Notebook on a nanobody against Pseudooctadecabacter gluconokinase

The target was gluconokinase from Pseudooctadecabacter, an enzyme that phosphorylates gluconate using ATP. The binder was a nanobody of 118 residues, numbered here sequentially along the chain. Every structure and binding outcome below was computed by a model; none was measured at the bench.

Target sequence: MKIVVMGVAGCGKTTLGVAAAQELEAVFIDADDLHPQDNIDHMSAGKPLTDEMRWPWLDACGEALRSHDRIVLGCSALRRSYRDHLRNYVPDFRLVYPRVTEETIRDRFKRRTGHFMPERLISSQFRTLEPPTIDENPILMPASLPVQRAARLVASIVLAK

Starting nanobody: QVQLVESGGGLVQAGGSLRLSCAASGSRFVINAMGWYRQAPGKQRDFLAVIVFDGDTNYADSVKGRFTISRDNAKNTAYLQMNSLKVEDTAVYYCAALRSFSSDLIYWGQGTQVTVSS

A model of the two together, with the target as the first chain:
Amino acid sequence: MKIVVMGVAGCGKTTLGVAAAQELEAVFIDADDLHPQDNIDHMSAGKPLTDEMRWPWLDACGEALRSHDRIVLGCSALRRSYRDHLRNYVPDFRLVYPRVTEETIRDRFKRRTGHFMPERLISSQFRTLEPPTIDENPILMPASLPVQRAARLVASIVLAK
Amino acid sequence: QVQLVESGGGLVQAGGSLRLSCAASGSRFVINAMGWYRQAPGKQRDFLAVIVFDGDTNYADSVKGRFTISRDNAKNTAYLQMNSLKVEDTAVYYCAALRSFSSDLIYWGQGTQVTVSS
């Protein structure tokens, strides 16, 4: 049982991922815990990661998916090529996509924390985002669904397979 | 799990200065954004300042020119230098952190009291 919850910051992927892992008696892993030391050092110097630096990180994510029998991985995975890289490790993982608009994300951050998230970073994530296509067989999750109901729905769909 | 601990609060006379610190623990990864908020008795929690791991900053209009946010990425620590303090700055000051831009979770400290006397 292998699940990836993808999406932009503020979409609910961590909250949903933790809740879904609880429903499925699976481990939850945050992909940001899997960065190699070189990536940590690069960002400590104030530099954003490059795509070249993402591949070793995605290798670690894929290995985590492969090595755990029951896992929910929280990973932004914004580009199709990143998701395809994970499929090299686990070809049949289920992709969960909490679908939210850029406007909804801006409103969520504004309501929760005021102007905590810089608007340029929200825009950059949406420019990077390649939404899942039908051939990826995604579980599309409505933004309006309460997290516990969304988690039970994910578990129901995954277990029916 | 990220834990935030604020320090540097206290009593200060109007016109004085304080420097607050917020140390984040429990993350090997650099905290992408760290910020400061405050809450006076009976009021809503107000945003003050945020700093991104790349050095980009944003300030509330009410504190521009008086408060300066900075950070040490290696220590996952943020600082708020507060100058020209006014009685109206009296509040509990909270640190907040967004561990990663791919994360949904905002972490909060327990707060530190700042009291500005006339």

In the starting model, all three binder loops touched the target. In the first loop, Phe29 lay against target His35 and Met43, and Ala33 against target Phe116. In the second, Phe53 sat among target Met43, Gly46, Lys47 and Pro48, while Asp54 and Asp56 formed salt bridges with target Arg120. In the third, Arg99 bridged target Asp30 and Asp33, Ser100 and Ser102 bonded to target Asp32, and the Asp104 side chain hydrogen-bonded to the target backbone from Gly10 to Thr14. Leu98, Phe101 and Ile106 added greasy contacts, mostly around target Phe116, Met117 and Leu121. This design was the first current lead.

Round 1 carried two mutations, Arg99 to Gln and Ile106 to Val. Scoring against the target placed the pair far below the current lead, by prediction. Arg99 had paired with target Asp30 and Asp33, and Ile106 had packed on target Thr113 and Phe116. The model could not place the variant reliably, so its new contacts are unknown. Gln has no charge to replace the salt bridges, a likely part of the loss, but the mutations were not separated. The lead stood.

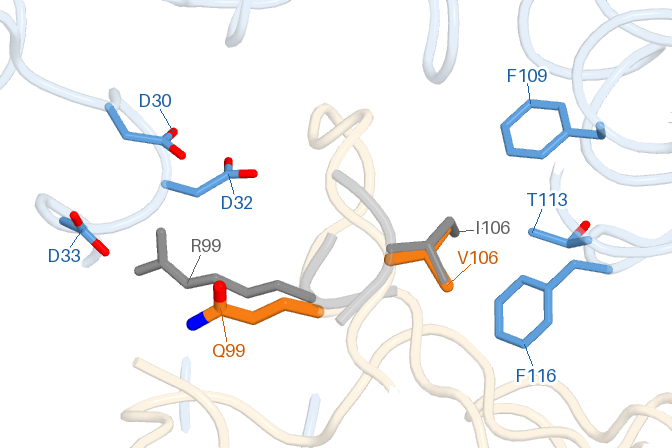
Arg99 to Gln and Ile106 to Val, old side chains gray and new ones orange, with target Asp30, Asp32, Asp33, Phe109, Thr113 and Phe116 in blue. Dashes in these pictures mark polar contacts in a single prediction; only those that persist from model to model count as bonds in the text.

Round 2 combined Phe101 to Tyr with Asp104 to Asn. Versus the current lead, the variant was predicted to bind worse. Tyr101 kept target Met117 and Leu121 and added Pro118, plus a backbone bond with Gly10. Asn104, however, lost the hydrogen bonds to the Gly10–Thr14 backbone and packed on target Phe109 instead. Losing that network probably outweighed the gains, though neither mutation was isolated. The lead was unchanged.

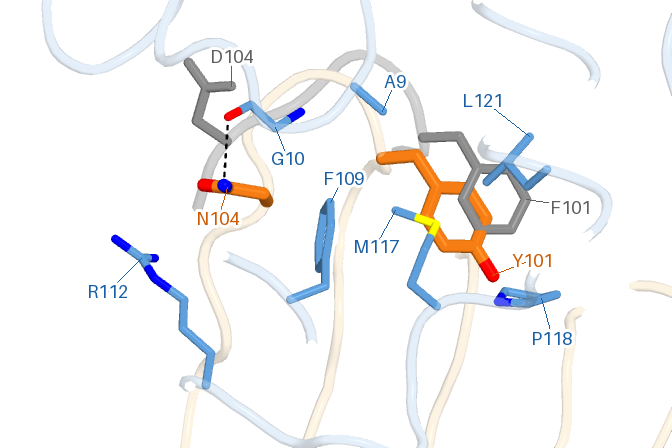
Asp104 to Asn and Phe101 to Tyr, shown with target Ala9, Gly10, Phe109, Arg112, Met117, Pro118 and Leu121.

Round 3 was a single mutation, Asp56 to Lys. With Lys56 in place, the complex was predicted to be less stable than the current lead. Asp56 had formed a salt bridge with target Arg120; Lys56 put a second positive charge close to it. Repulsion in place of attraction is the likely reason. Asp56 stayed.

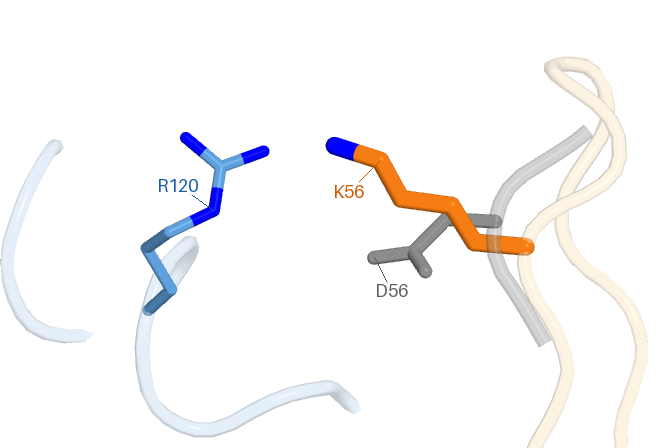
Asp56 to Lys, shown with target Arg120.

Round 4 brought Phe29 to Leu, Val52 to Leu and Phe101 to Thr. Together they left the binder's predicted hold on the target looser than the current lead's. Leu29 only grazed target Ile40 and Ser44, away from His35 and Met43. Leu52 kept Val52's contacts with Pro118 and Leu121. Thr101 gave up Met117 and Leu121 for a backbone bond to Gln125. Arg99 also lost its bridge to Asp30. Reduced greasy contact at 29 and 101 may explain the drop, but the shares are unknown. The lead held.

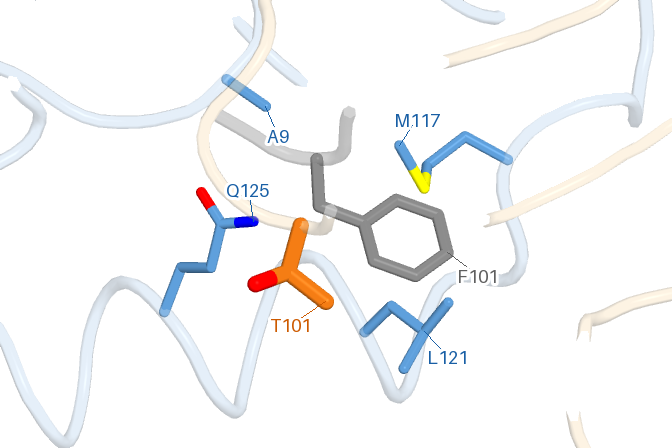
Phe101 to Thr, shown with target Ala9, Met117, Leu121 and Gln125.

Round 5 paired Phe101 to Leu with Asp104 to Tyr. Scoring placed this variant far below the current lead, again a prediction. No dependable pose emerged, so the new contacts cannot be described. Tyr104 lacks the negative charge of Asp104 and is much bulkier, which probably suited the tight glycine-rich stretch poorly; the part played by Leu101 is unclear. Neither mutation was carried forward.

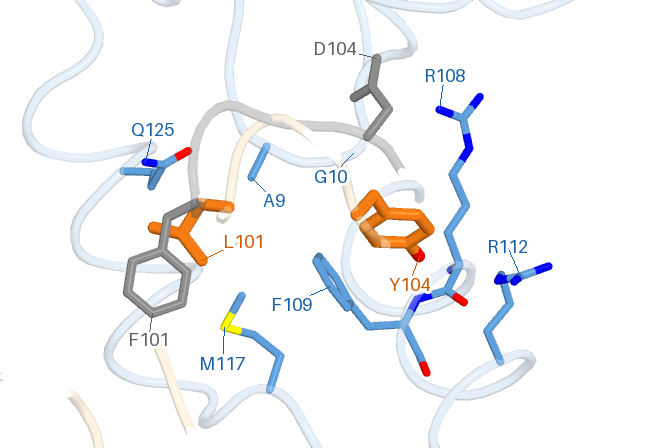
Asp104 to Tyr and Phe101 to Leu, shown with target Ala9, Gly10, Arg108, Phe109, Arg112, Met117 and Gln125.

Round 6 joined Phe29 to Ile, Val52 to Leu and Leu98 to Met. Versus the current lead, the trio was predicted to bind better. Ile29 kept target His35 and Met43 and added Asp32. Leu52 kept Pro118 but lost Leu121, and Met98 moved from Phe116 and Met117 to Phe109. Elsewhere, the Asn58 side chain bonded to the backbone of His115, and Phe47 reached Phe116. Ile29 plausibly helped by staying greasy while being more compact, but the credit cannot be divided. All three mutations entered the new lead.

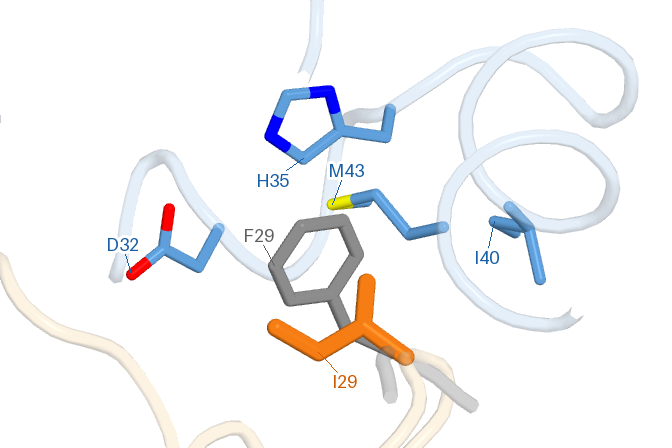
Phe29 to Ile, shown with target Asp32, His35, Ile40 and Met43.

Round 7 added Met34 to Phe and Ser103 to Tyr. With both in place, the complex was predicted to be less stable than the current lead. Met34 had only brushed target Phe116, and Phe34 made no lasting contact. Tyr103 packed on Ala9, Met117 and Leu121, where Ser103 had touched the target lightly. Meanwhile Ile29 lost Asp32, Leu52 lost Pro118 and Asn58 lost its bond to His115. The added bulk may have disturbed these neighbors. The lead remained.

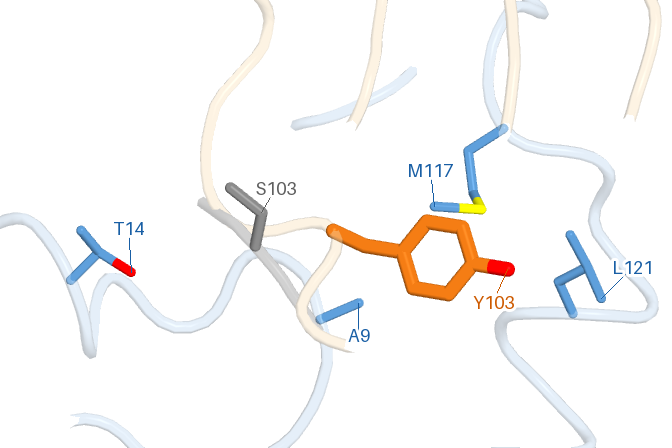
Ser103 to Tyr, shown with target Ala9, Thr14, Met117 and Leu121.

Round 8 held Ser102 to Pro and Asp104 to Ile. The pair left the binder's predicted hold far looser than the current lead's. Ser102 had bonded to target Lys13 through its backbone and to Asp32 through its side chain; Asp104 had held the Gly10–Thr14 backbone. The variant's own pose was too uncertain to read. Ile104 has no polar side-chain group to rebuild those bonds, a probable contributor. The lead stood.

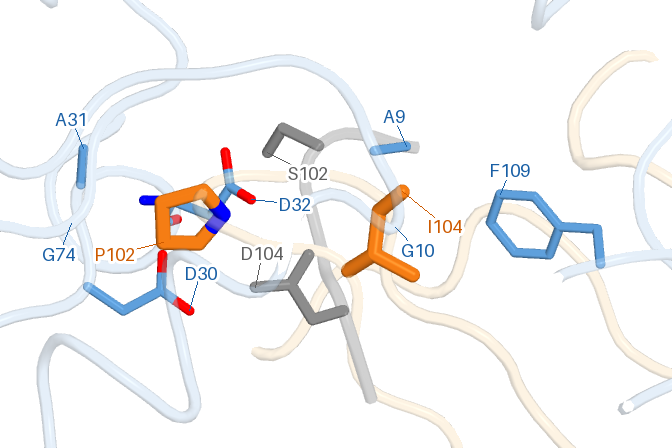
Asp104 to Ile and Ser102 to Pro, laid onto the earlier design's pose, with target Ala9, Gly10, Asp30, Ala31, Asp32, Gly74 and Phe109.

Round 9 made one mutation, Ala97 to Phe. Scoring placed it far below the current lead, as predicted binding. Both Ala97 and Phe97 merely grazed target Phe116, so the direct contact does not explain the drop. Arg28 lost its bond to the Asp33 backbone, and Ile29 lost Asp32 and His35. A large ring replacing a tiny side chain may have disturbed the loop. Ala97 was kept.

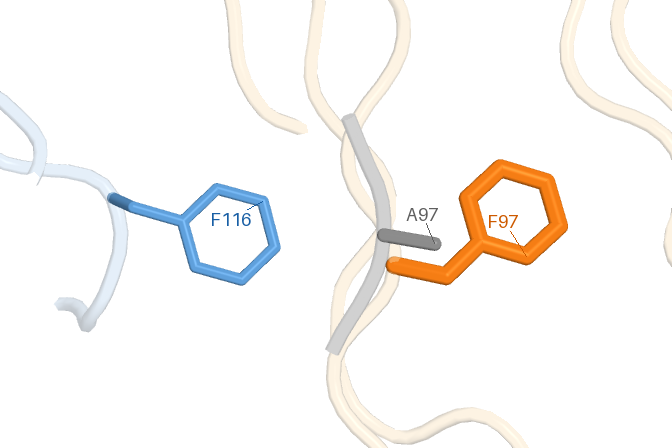
Ala97 to Phe, shown with target Phe116.

Round 10 brought Ala96 to Trp and Ser102 to Leu. Versus the current lead, the combination was predicted to bind far worse. Trp96 packed on target Thr113 instead of Phe116, and Ala33 and Tyr37 also lost Phe116. Leu102 kept the backbone bond to Lys13 and gained Ser76, but lost Asp32. Trp96 was probably too large for its place beside Phe116, though Leu102 may have contributed. The lead did not move.

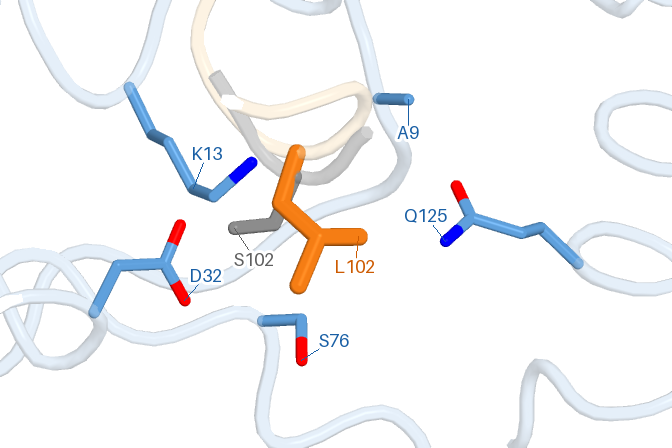
Ser102 to Leu, shown with target Ala9, Lys13, Asp32, Ser76 and Gln125.

Round 11 combined Ile31 to Met with Ser102 to Thr. With these in place, the complex was predicted to be more stable than the current lead. Residue 31 made no steady target contact before or after. Thr102 kept the backbone bond to Lys13, traded the Asp32 bond for packing on Ser76 and Gln125, and accompanied a new Asp104 bond to Thr14. Thr102's modest extra size may have helped, but Met31 was not tested apart. Both became part of the lead.

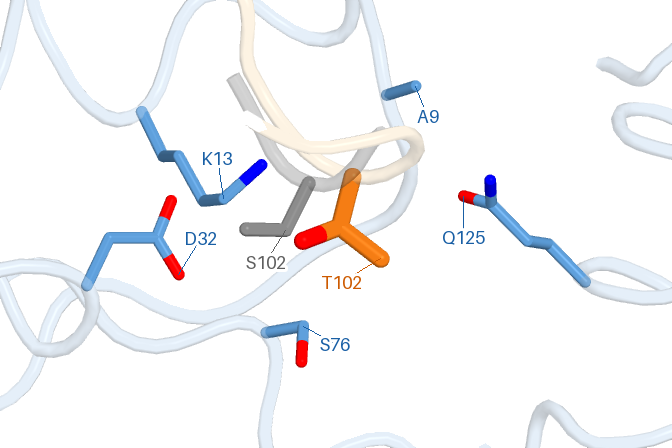
Ser102 to Thr, shown with target Ala9, Lys13, Asp32, Ser76 and Gln125.

Round 12 held Asp104 to Lys and Ile106 to Gln. Together they left the predicted hold far looser than the current lead's. Asp104 had by then also formed a salt bridge with target Lys13, and Ile106 packed on Thr113 and Phe116. The model gave no trustworthy pose for the variant. Lys104 would bring a positive charge toward Lys13, a likely penalty, with Gln106's share unresolved. The lead was retained.

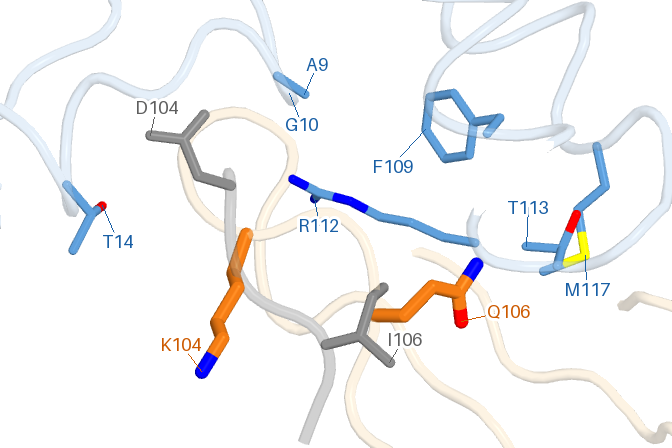
Asp104 to Lys and Ile106 to Gln, shown with target Ala9, Gly10, Thr14, Phe109, Arg112, Thr113 and Met117.

Round 13 was Ile29 to Glu alone. Scoring placed it far below the current lead in predicted binding. Ile29 had packed on target His35 and Met43; Glu29 packed on Ile40 instead. Asp104 also lost its bond to Thr14. A negative charge near target Asp32 and Asp33 was probably unwelcome. Ile29 stayed.

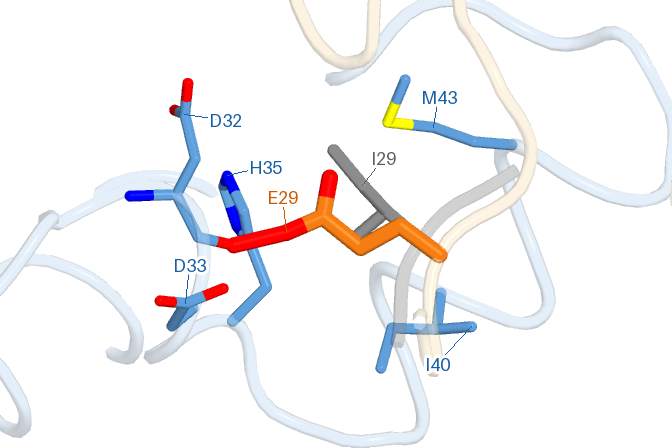
Ile29 to Glu, shown with target Asp32, Asp33, His35, Ile40 and Met43.

Round 14 grouped Phe53 to Tyr, Ala96 to Ser and Met98 to Arg. Versus the current lead, the trio was predicted to bind far worse. Tyr53 kept target Gly46, Lys47 and Pro48 but lost Met43. Ser96 lost Phe116, and Arg98 only skimmed Phe109, where Met98 had packed on Phe109 and Met117. A charged Arg probably suited that greasy patch poorly, but the three effects were not separated. None was kept.

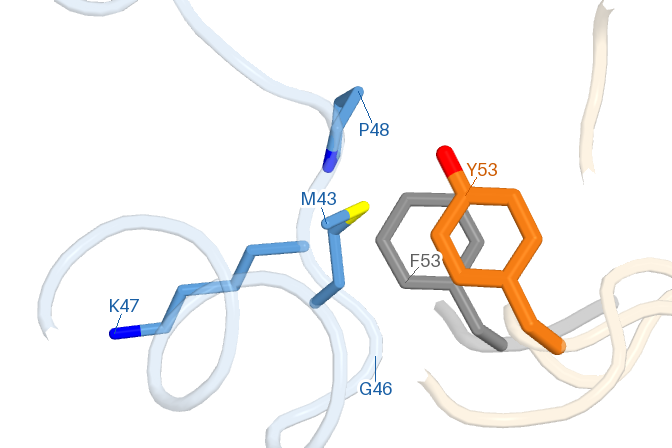
Phe53 to Tyr, shown with target Met43, Gly46, Lys47 and Pro48.

Round 15 paired Asp56 to Glu with Ser103 to Ile. With both in place, the complex was predicted to be far less stable than the current lead. Glu56 preserved the salt bridge with target Arg120, and Asp54 gained one. Ile103 touched only Gly10, and lightly, while Asp104 lost its salt bridge with Lys13. Ile103's bulk may have disturbed its neighbor, though Glu56 cannot be cleared. The lead stayed put.

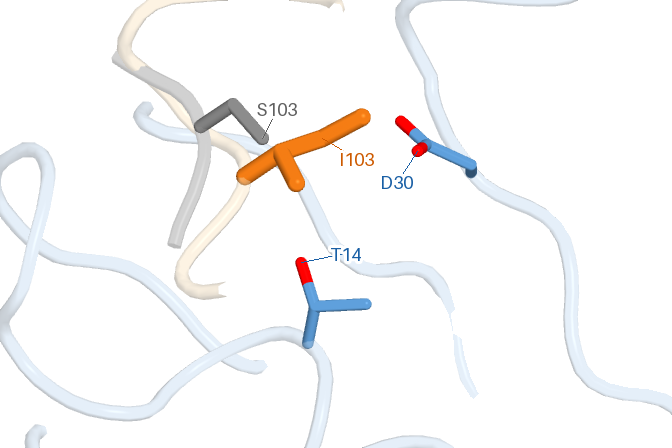
Ser103 to Ile, shown with target Thr14 and Asp30.

Round 16 was Asp104 to Val alone. It left the predicted hold far looser than the current lead's. Val104 packed on target Gly10 and Phe109 but lost the hydrogen bonds along Gly10–Thr14 and the salt bridge with Lys13. Val has neither charge nor a polar side-chain group, the likeliest reason for the fall. Asp104 was retained.

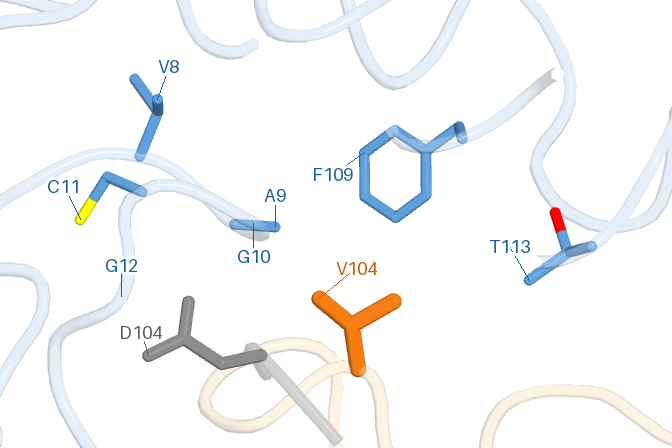
Asp104 to Val, shown with target Val8, Ala9, Gly10, Cys11, Gly12, Phe109 and Thr113.

Round 17 was another single mutation, Ala33 to Leu. Scoring placed it above the current lead, by prediction. Ala33 had packed on target Phe116; Leu33 covered both Phe116 and Met117. Met98 also regained Phe116, and Ser103 formed a backbone bond with Gly10, although Leu52 lost Pro118 and Ile106 lost Phe116. The larger greasy side chain probably helped by covering more of this patch. Leu33 joined the lead.

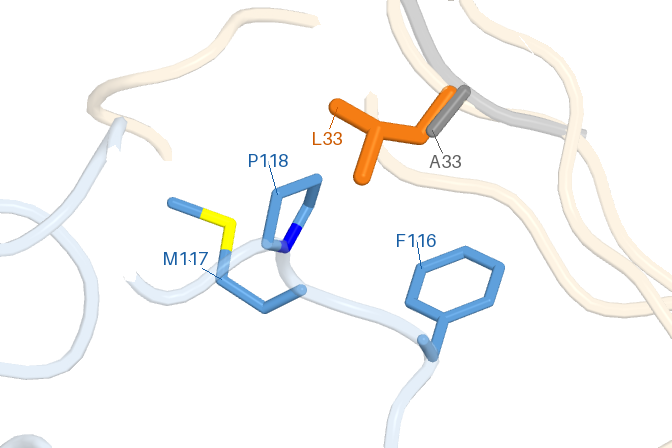
Ala33 to Leu, shown with target Phe116, Met117 and Pro118.

Round 18 combined Leu52 to Ala, Ala96 to Ile and Phe101 to Leu. Versus the current lead, the variant was predicted to bind far worse. Ala52 lost Leu52's light touches. Ile96 kept target Phe116 and added Thr113, while Leu101 kept Leu121, added Ala9 and Gln125 packing, and lost the backbone bond to Gln125. Ser103 lost its bond with Gly10. The contacts do not fully explain so large a drop; crowding by Ile96 is one possibility. The lead stood.

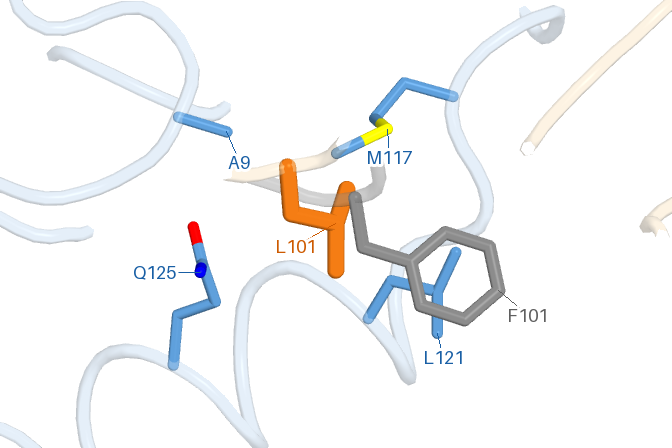
Phe101 to Leu, shown with target Ala9, Met117, Leu121 and Gln125.

That closed the run, with the design from round 17 as the overall best. It carried Phe29 to Ile, Ile31 to Met, Ala33 to Leu, Val52 to Leu, Leu98 to Met and Ser102 to Thr, and was predicted to bind far better than the starting nanobody.

Final nanobody: QVQLVESGGGLVQAGGSLRLSCAASGSRIVMNLMGWYRQAPGKQRDFLAVILFDGDTNYADSVKGRFTISRDNAKNTAYLQMNSLKVEDTAVYYCAAMRSFTSDLIYWGQGTQVTVSS

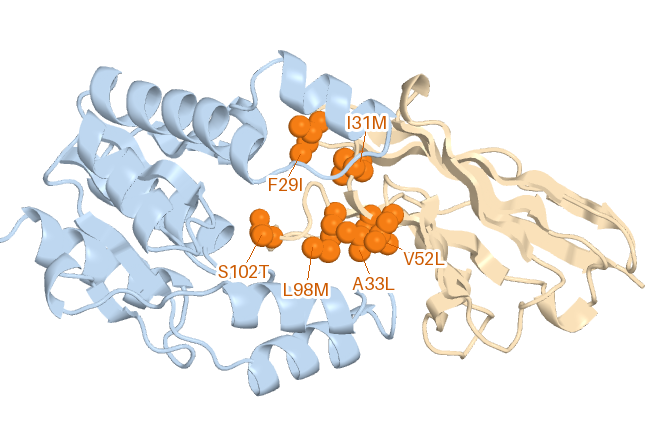
The whole final complex, with the target pale blue, the binder pale orange and the side chains that differ from the start as orange spheres.

What the predictions favored was a binder that matched charge to charge at the rim and kept greasy side chains over the Phe116 patch. Asp104 was the clearest requirement: Val alone was far worse, and Asn, Tyr, Ile and Lys all appeared in losing combinations. An acid there can serve both the Gly10–Thr14 backbone and Lys13. At 56, an acid can pair with target Arg120, and Lys was worse by itself; Glu kept the pairing but sat in a losing pair. Arg99 suits target Asp30 and Asp33, though its only replacement, Gln, came with a second mutation.

Among the greasy positions, Leu33 was favored on its own merits. Ile29 was favored within a group, and Glu29 was strongly disfavored alone. Met98 also came in with a winning group, while Arg98 fell with a losing one. Phe101 is the cautious choice, since Tyr, Thr and Leu all lost in company. Phe53 and Ile106 are likewise best left greasy, on less certain evidence.

Small residues seem wise at 96, 97 and 103. Phe97 failed alone; the larger replacements at 96 and 103 failed only alongside other mutations. Thr102 was favored together with Met31, whose own value remains unknown. The predictions advise against losing or reversing charge at 104 or 56, placing an acid at 29, or forcing bulk into the tight parts of the third loop.